# Mutating a minibinder against an SCP2 domain-containing protein

The target is an SCP2 domain-containing protein from Actinomycetes, possibly represented here by a single domain.

Target sequence: MKYASQEWLSRQTALQQTFAVRPGATARVQYRLTNAPGGGEIRYYADVRDGRAVEQQLGDDPAADGTMTASFGDSVAILRGELPPTTAFMEGRIKLAGDVAKLGKLMPLTQTAEYKRHLTQLCEETDFS

Starting minibinder, 83 residues: MLSKKEVYELVMKLVKEDFEKMLKKLKENGMSEETLESLKQKYEVIQEQIDFSANNTEALKELYKLFKRNLKMYEKAIEKHNA

Predicted complex (target, then binder):
């Protein structure tokens, strides 16, 4: 699967359905991956409910609670487990805008074993070329 | 030896104190509203991480180290602004 394609987003959504329910980890998130191959950026959004992305789509969500912006390259490093998301945020590699309180409630998910396992599995299925 | 609860309370206290000191320092040095907001966002996010890790002493210590490293970035930004 090509990274950040609609197929890739749908696969990640499916993998997350096995996650534990985490009440309050709920937000609609707009993603922006800057400096994408070929120039420009890749934009997609996620509907996250209680710790699971229940839908992800390419494009913009005007109802998003907030926006998470990172470079394409940093997003690849995060998927590969080379850059922890909390570290990326603290170092300014991930930028948050909008309802930061809601988006911040999602960040602890990245520390769970089930989240890390799904990234490993997804990374093995991902074409980064 | 501190208990898990005592480590959690200490980390939260130290993060709050360090945040308040840095926020005051940024204001006193006339740093932009964007810079002030950036620090406030870091504080809000790290609080969620500390709460999630309340029973994990090692994670709490690592979160504090990460926050302190972030504060050094603001100290360097102040130096650059005043140079």
């Amino acid at each position: 699967m090509k990274y950040a394609s609609q197929e890739w987003l749908s696969r990640q959504t499916a993998l997350q359905q096995t996650f534990a329910v985490r009440p309050g980890a709920t937000a609609r998130v707009q993603y922006r991956l800057t400096n994408a191959p070929g120039g420009g950026e890749i934009r997609y959004y996620a509907d996250v409910r209680d710790g699971r992305a229940v839908e992800q789509q390419l494009g913009d969500d005007p109802a998003a609670d907030g926006t998470m912006t990172a470079s394409f390259g940093d997003s690849v490093a995060i998927l590969r487990g080379e850059l922890p998301p909390t570290t990326a945020f603290m170092e300014g590699r991930i930028k948050l805008a909008g309802d930061v309180a809601k988006l911040g409630k999602l960040m602890p998910l990245t520390q769970t074993a089930e989240y890390k396992r799904h990234l490993t599995q997804l990374c093995e299925e991902t074409d980064f070329s | 030896m501190l208990s898990k609860k005592e480590v959690y309370e200490l980390v939260m206290k130290l993060v709050k104190e360090d945040f308040e000191k840095m926020l005051k320092k940024l204001k006193e040095n006339g740093m932009s509203e964007e810079t002030l907001e950036s620090l406030k966002q870091k504080y809000e996010v790290i609080q969620e991480q500390i709460d999630f890790s309340a029973n994990n002493t090692e994670a709490l210590k690592e979160l504090y180290k990460l926050f302190k490293r972030n504060l050094k970035m603001y100290e360097k930004a102040i130096e650059k602004h005043n140079a």

The site on the target is mostly helical. One stretch presents T86, T87, E91 and the hydrophobic pair F89 and M90. Another presents V100, A101, G104, the positively charged K105, M107 and P108, while strand residue L96 and loop residues R22 and T112 complete the surface. The binder faces it with helices 2 and 3.

All structures and binding effects described here are computed, and none of these binders has been made or tested. Each candidate is compared with the baseline, the best design up to that point.

## K42L

Replacing K42 in binder helix 2 with leucine is predicted to weaken binding greatly. The lysine lies against target F89 and M90 and hydrogen-bonds to the M90 backbone. Leucine is shorter and has no amino group, which may matter, but the candidate cannot be placed reliably on the target.

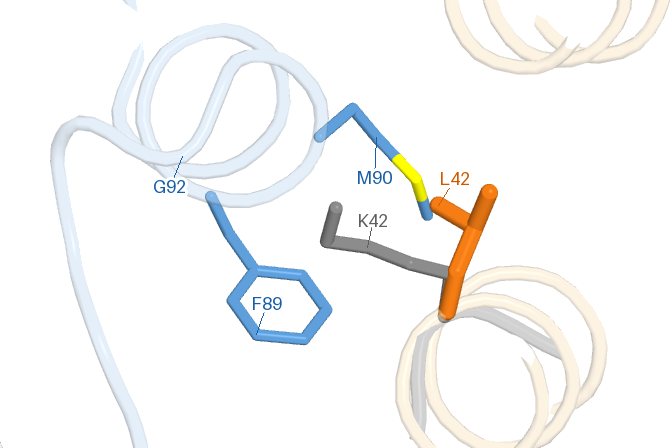
K42L overlaid on the baseline pose, with the old side chain gray, the new one orange and target F89, M90 and G92 blue. Throughout, dashed lines are the polar contacts of just the one model drawn; the description keeps to bonds found in a majority of the models.

## Q49D

With Q49D, also in helix 2, predicted affinity is much lower. Glutamine contacts target T86, M107 and P108, hydrogen-bonding to T86 and the M107 backbone. Aspartate may be too short to span these residues, although its position is uncertain.

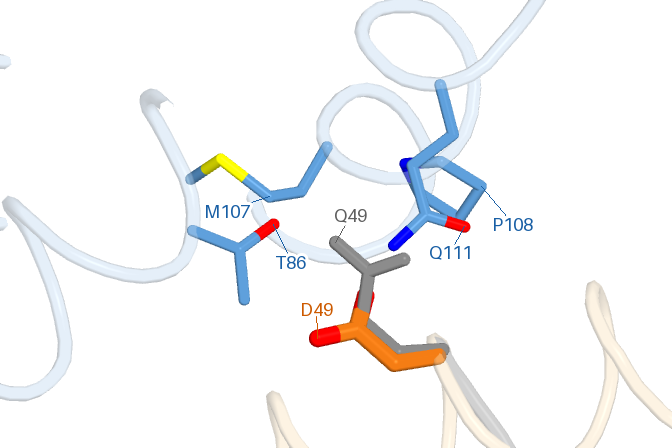
Q49D overlaid on the baseline pose near target T86, M107 and P108.

## E48K

The charge reversal E48K gives a far poorer predicted binder. In helix 2, E48 rests against target G104 and K105 and forms a salt bridge with the latter. No dependable complex emerges for the candidate, but a lysine here would plausibly turn that attraction into repulsion.

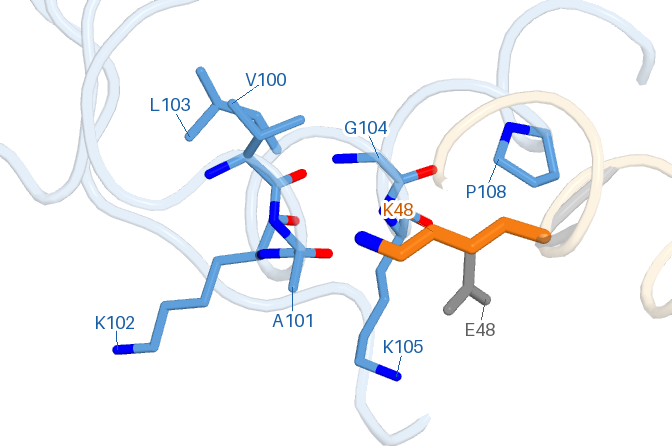
E48K overlaid on the baseline pose beside target G104 and K105.

## Q49E

The Q49E candidate is predicted to bind much better and becomes the baseline. Glutamate keeps the hydrogen bond to target T86 and the contacts with T86, M107 and P108, while losing the bond to the M107 backbone. Contacts alone therefore do not explain the gain. Negative charge may suit a site that includes target K105, provided the side chain retains the reach that aspartate lacks.

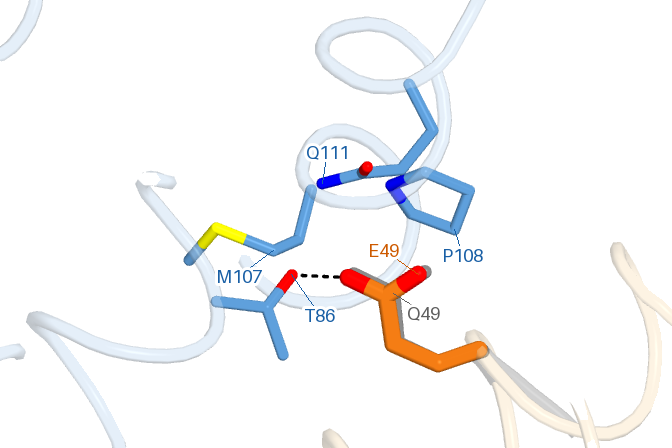
Q49E with target T86, M107, P108 and Q111.

## V45E

Predicted binding is far weaker with V45E. This helix 2 valine sits against the hydrophobic side chains of target F89 and M107. The candidate has no trustworthy bound arrangement, but burying a carboxylate there would probably cost it water without supplying a polar partner.

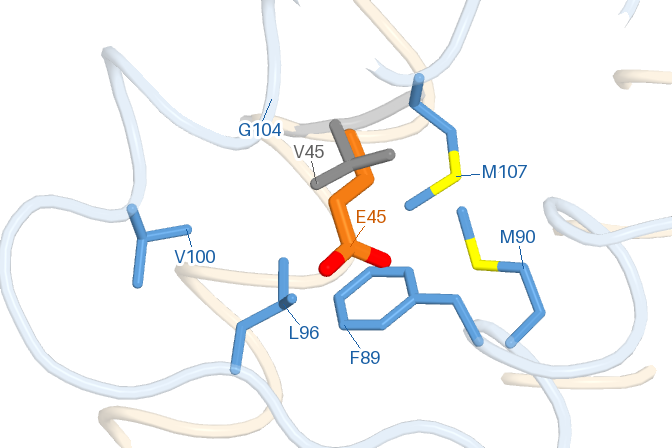
V45E overlaid on the baseline pose among target F89, M90 and M107.

## E44W

E44W leaves predicted affinity about the same and is not carried forward. The helix 2 glutamate contacts target A101, whereas tryptophan only grazes V100, and binder V45 gains a contact with target M90. The large ring apparently finds little to bury itself against, suggesting a peripheral position.

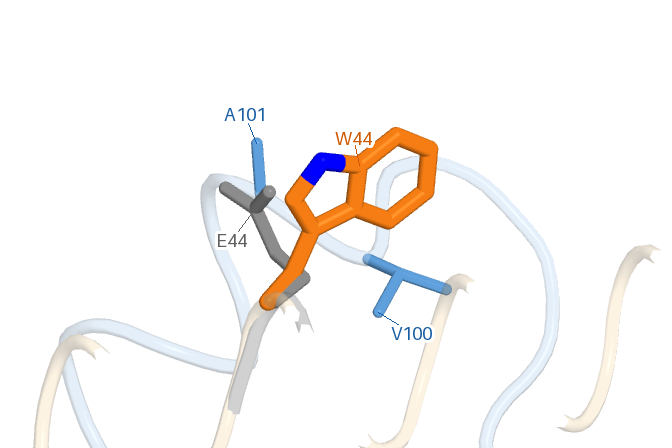
E44W beside target V100 and A101.

## N70T

In helix 3, N70T is predicted to strengthen binding, and it joins Q49E in the baseline. Asparagine and threonine both merely brush target M90, and binder K42 loses its hydrogen bond to the M90 backbone. These contacts offer no clear reason for the improvement.

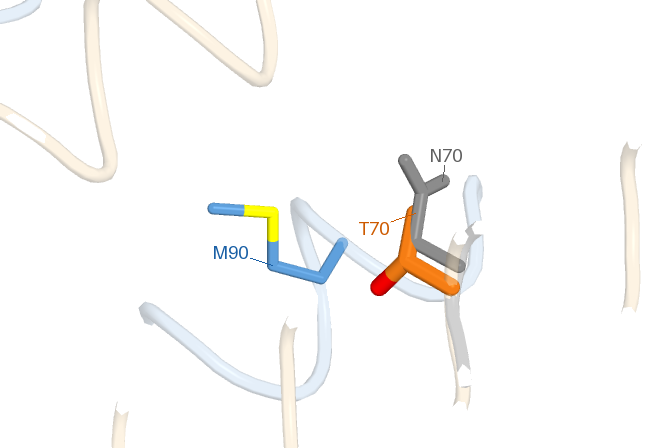
N70T near target M90.

## E49W

The E49W candidate is a poorer predicted binder. Tryptophan still contacts target T86, M107 and P108, adds F89 and M90, and trades the T86 hydrogen bond for one to the G104 backbone.

Its neighbors change partners too. Binder Q41, V45 and F52 gain contacts with target F89, G104 and L109, respectively, but V45 loses target M107, and binder E48 loses both target G104 and the K105 salt bridge. The added surface seems not to repay the lost polar interactions.

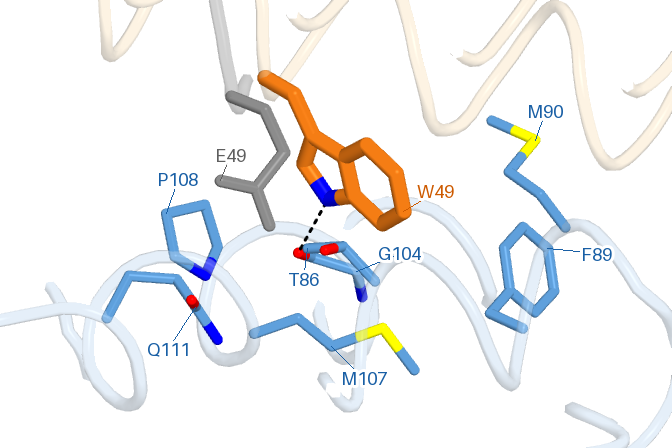
E49W among target T86, F89, M90, G104, M107 and P108.

## F52Q

Predicted affinity is much lower with F52Q in helix 2. Phenylalanine covers target P108 and T112, while glutamine reaches only P108. Binder E48 also loses its contact with target G104 and its salt bridge to K105. Aromatic rings stack well against proline, and this one may also steady the neighboring helical turn on the target.

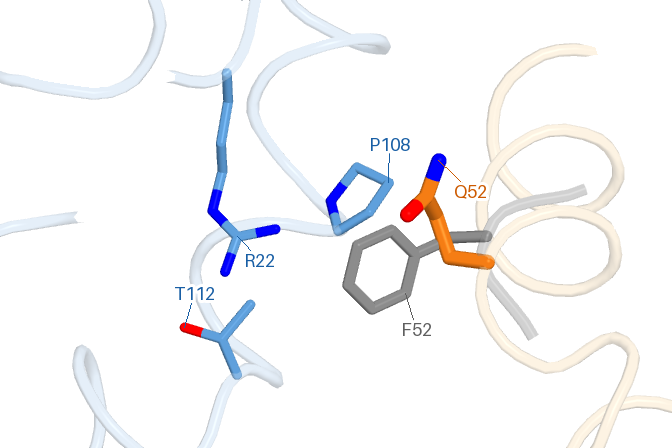
F52Q with target R22, P108 and T112.

## K42S

Serine in place of binder K42 is predicted to weaken binding sharply. Lysine's close contacts with target F89 and M90 become glancing ones. Since the baseline already lacks the M90 backbone hydrogen bond, the result suggests a role for lysine's long hydrocarbon stem.

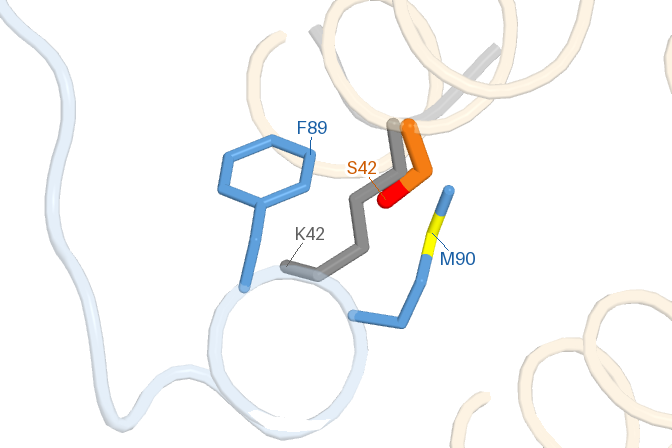
K42S beside target F89 and M90.

## K42E

The K42E candidate is predicted to bind far worse. Its placement is too uncertain to assign new contacts. Glutamate offers target F89 and M90 less hydrocarbon than lysine does, and its negative charge may be unwelcome near the backbone carbonyls there.

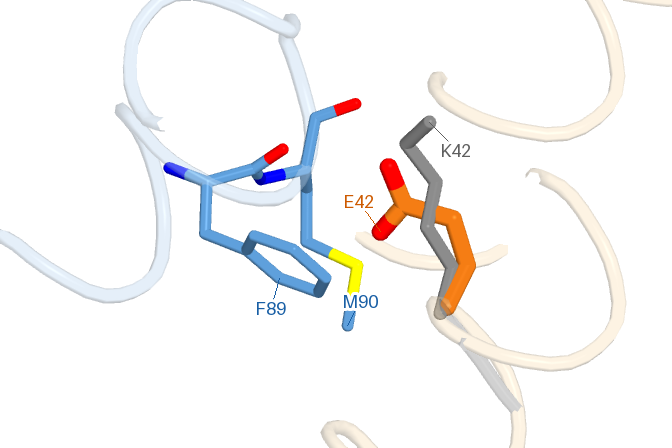
K42E overlaid on the baseline pose at target F89 and M90.

## K42L with Q49E/N70T

On the current baseline, K42L again makes predicted binding much weaker. This time the complex can be interpreted: leucine retains target M90 but loses F89. Hydrophobicity alone appears insufficient without the reach to meet both.

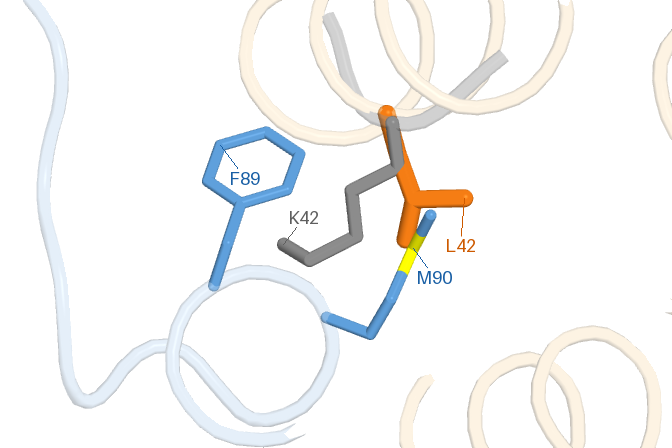
K42L next to target F89 and M90.

## V45F

V45F produces a much poorer predicted binder. The baseline valine now contacts target F89, M90 and M107; phenylalanine keeps these and adds T86, while binder T70 settles against M90. However, binder E44 loses target A101, and binder E48 loses its packing against target G104 and K105. The ring may be too bulky to let the rest of helix 2 sit closely.

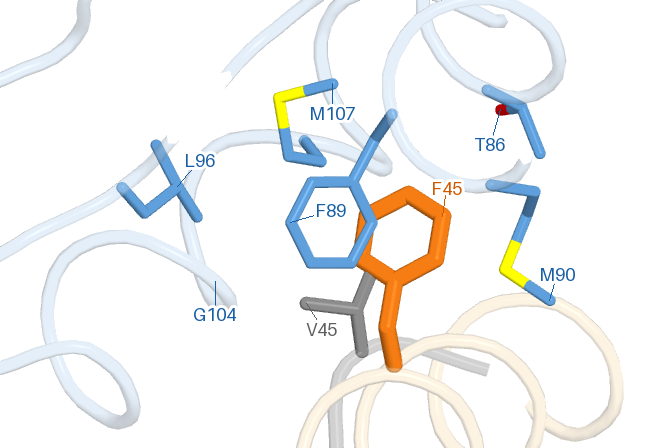
V45F among target T86, F89, M90 and M107.

## V45R

With V45R, predicted affinity is far lower. No reliable binding geometry is found, but arginine brings both bulk and charge to the nonpolar patch of target F89, M90 and M107. The phenylalanine and glutamate candidates suggest that either is costly.

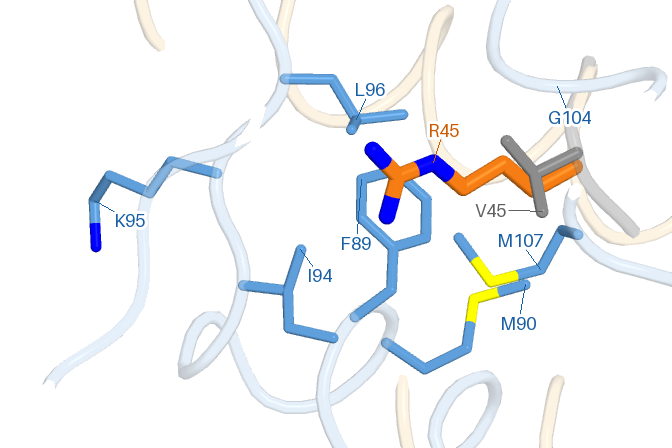
V45R overlaid on the baseline pose near target F89, M90 and M107.

## K42V

The K42V mutation is predicted to weaken binding. Like leucine, valine keeps target M90 and loses F89, again pointing to insufficient reach. The penalty is smaller than for the other replacements here, perhaps because binder T70 gains a closer contact with M90.

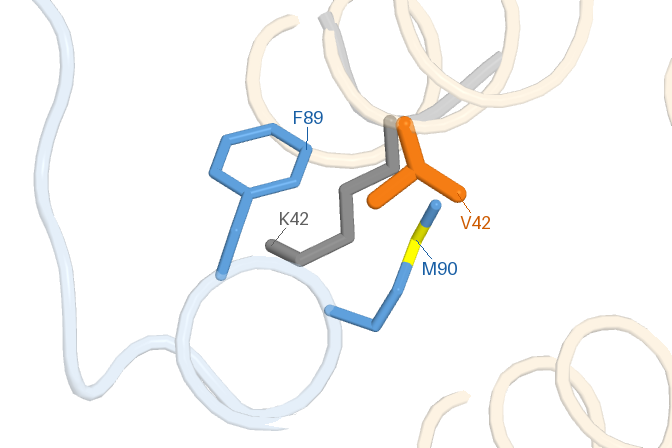
K42V with target F89 and M90.

## E49Q

Predicted binding is weaker with the reversion E49Q, so glutamate stays. Both residues hydrogen-bond to target T86 and contact T86, M107 and P108. With shape and contacts so similar, charge is a plausible source of the difference, although E49 forms no salt bridge with the target.

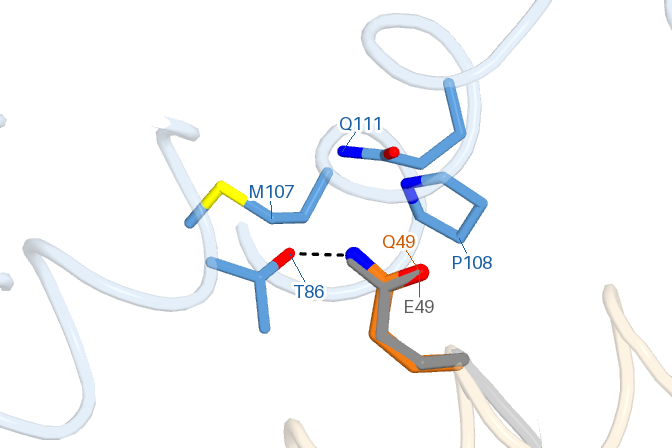
E49Q beside target T86, M107, P108 and Q111.

## Q49E/N70T and what the target favors

The best design overall carries Q49E/N70T. It is predicted to bind far better than the start, and its interface is modelled with confidence.

Final sequence: MLSKKEVYELVMKLVKEDFEKMLKKLKENGMSEETLESLKQKYEVIQEEIDFSANNTEALKELYKLFKRTLKMYEKAIEKHNA

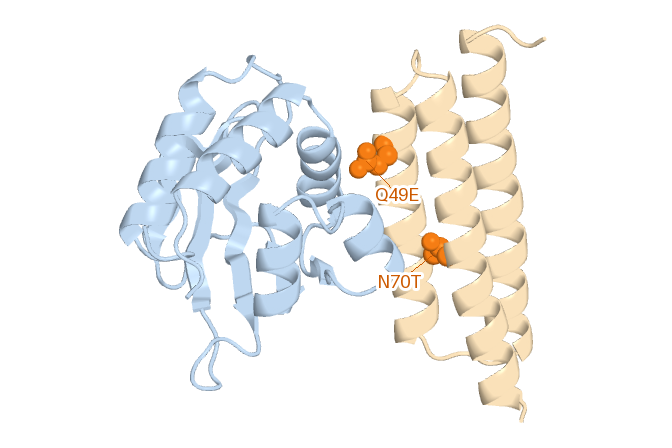
The final complex, with the target pale blue, the binder pale orange and the Q49E/N70T side chains as orange spheres.

The predictions favor a binder whose helix 2 covers target F89, M90 and M107 with side chains of closely matched size. Binder position 45 prefers compact, nonpolar valine, and position 42 prefers lysine, which reaches both F89 and M90. Farther along, the favored residues are glutamate at 48 to pair with target K105, glutamate at 49 to hydrogen-bond with T86, and phenylalanine at 52 over P108 and T112.

Threonine is preferred to asparagine at binder position 70, while position 44 tolerates tryptophan. Binder Q41, I46, L66 and M73 also contact the target, but their preferences are untested.

The predictions argue against charge or bulk at 45, shorter side chains at 42 or 49, positive charge at 48 and removal of the ring at 52. They also disfavor large aromatics at 45 and 49, which add local contacts while disturbing those of their neighbors.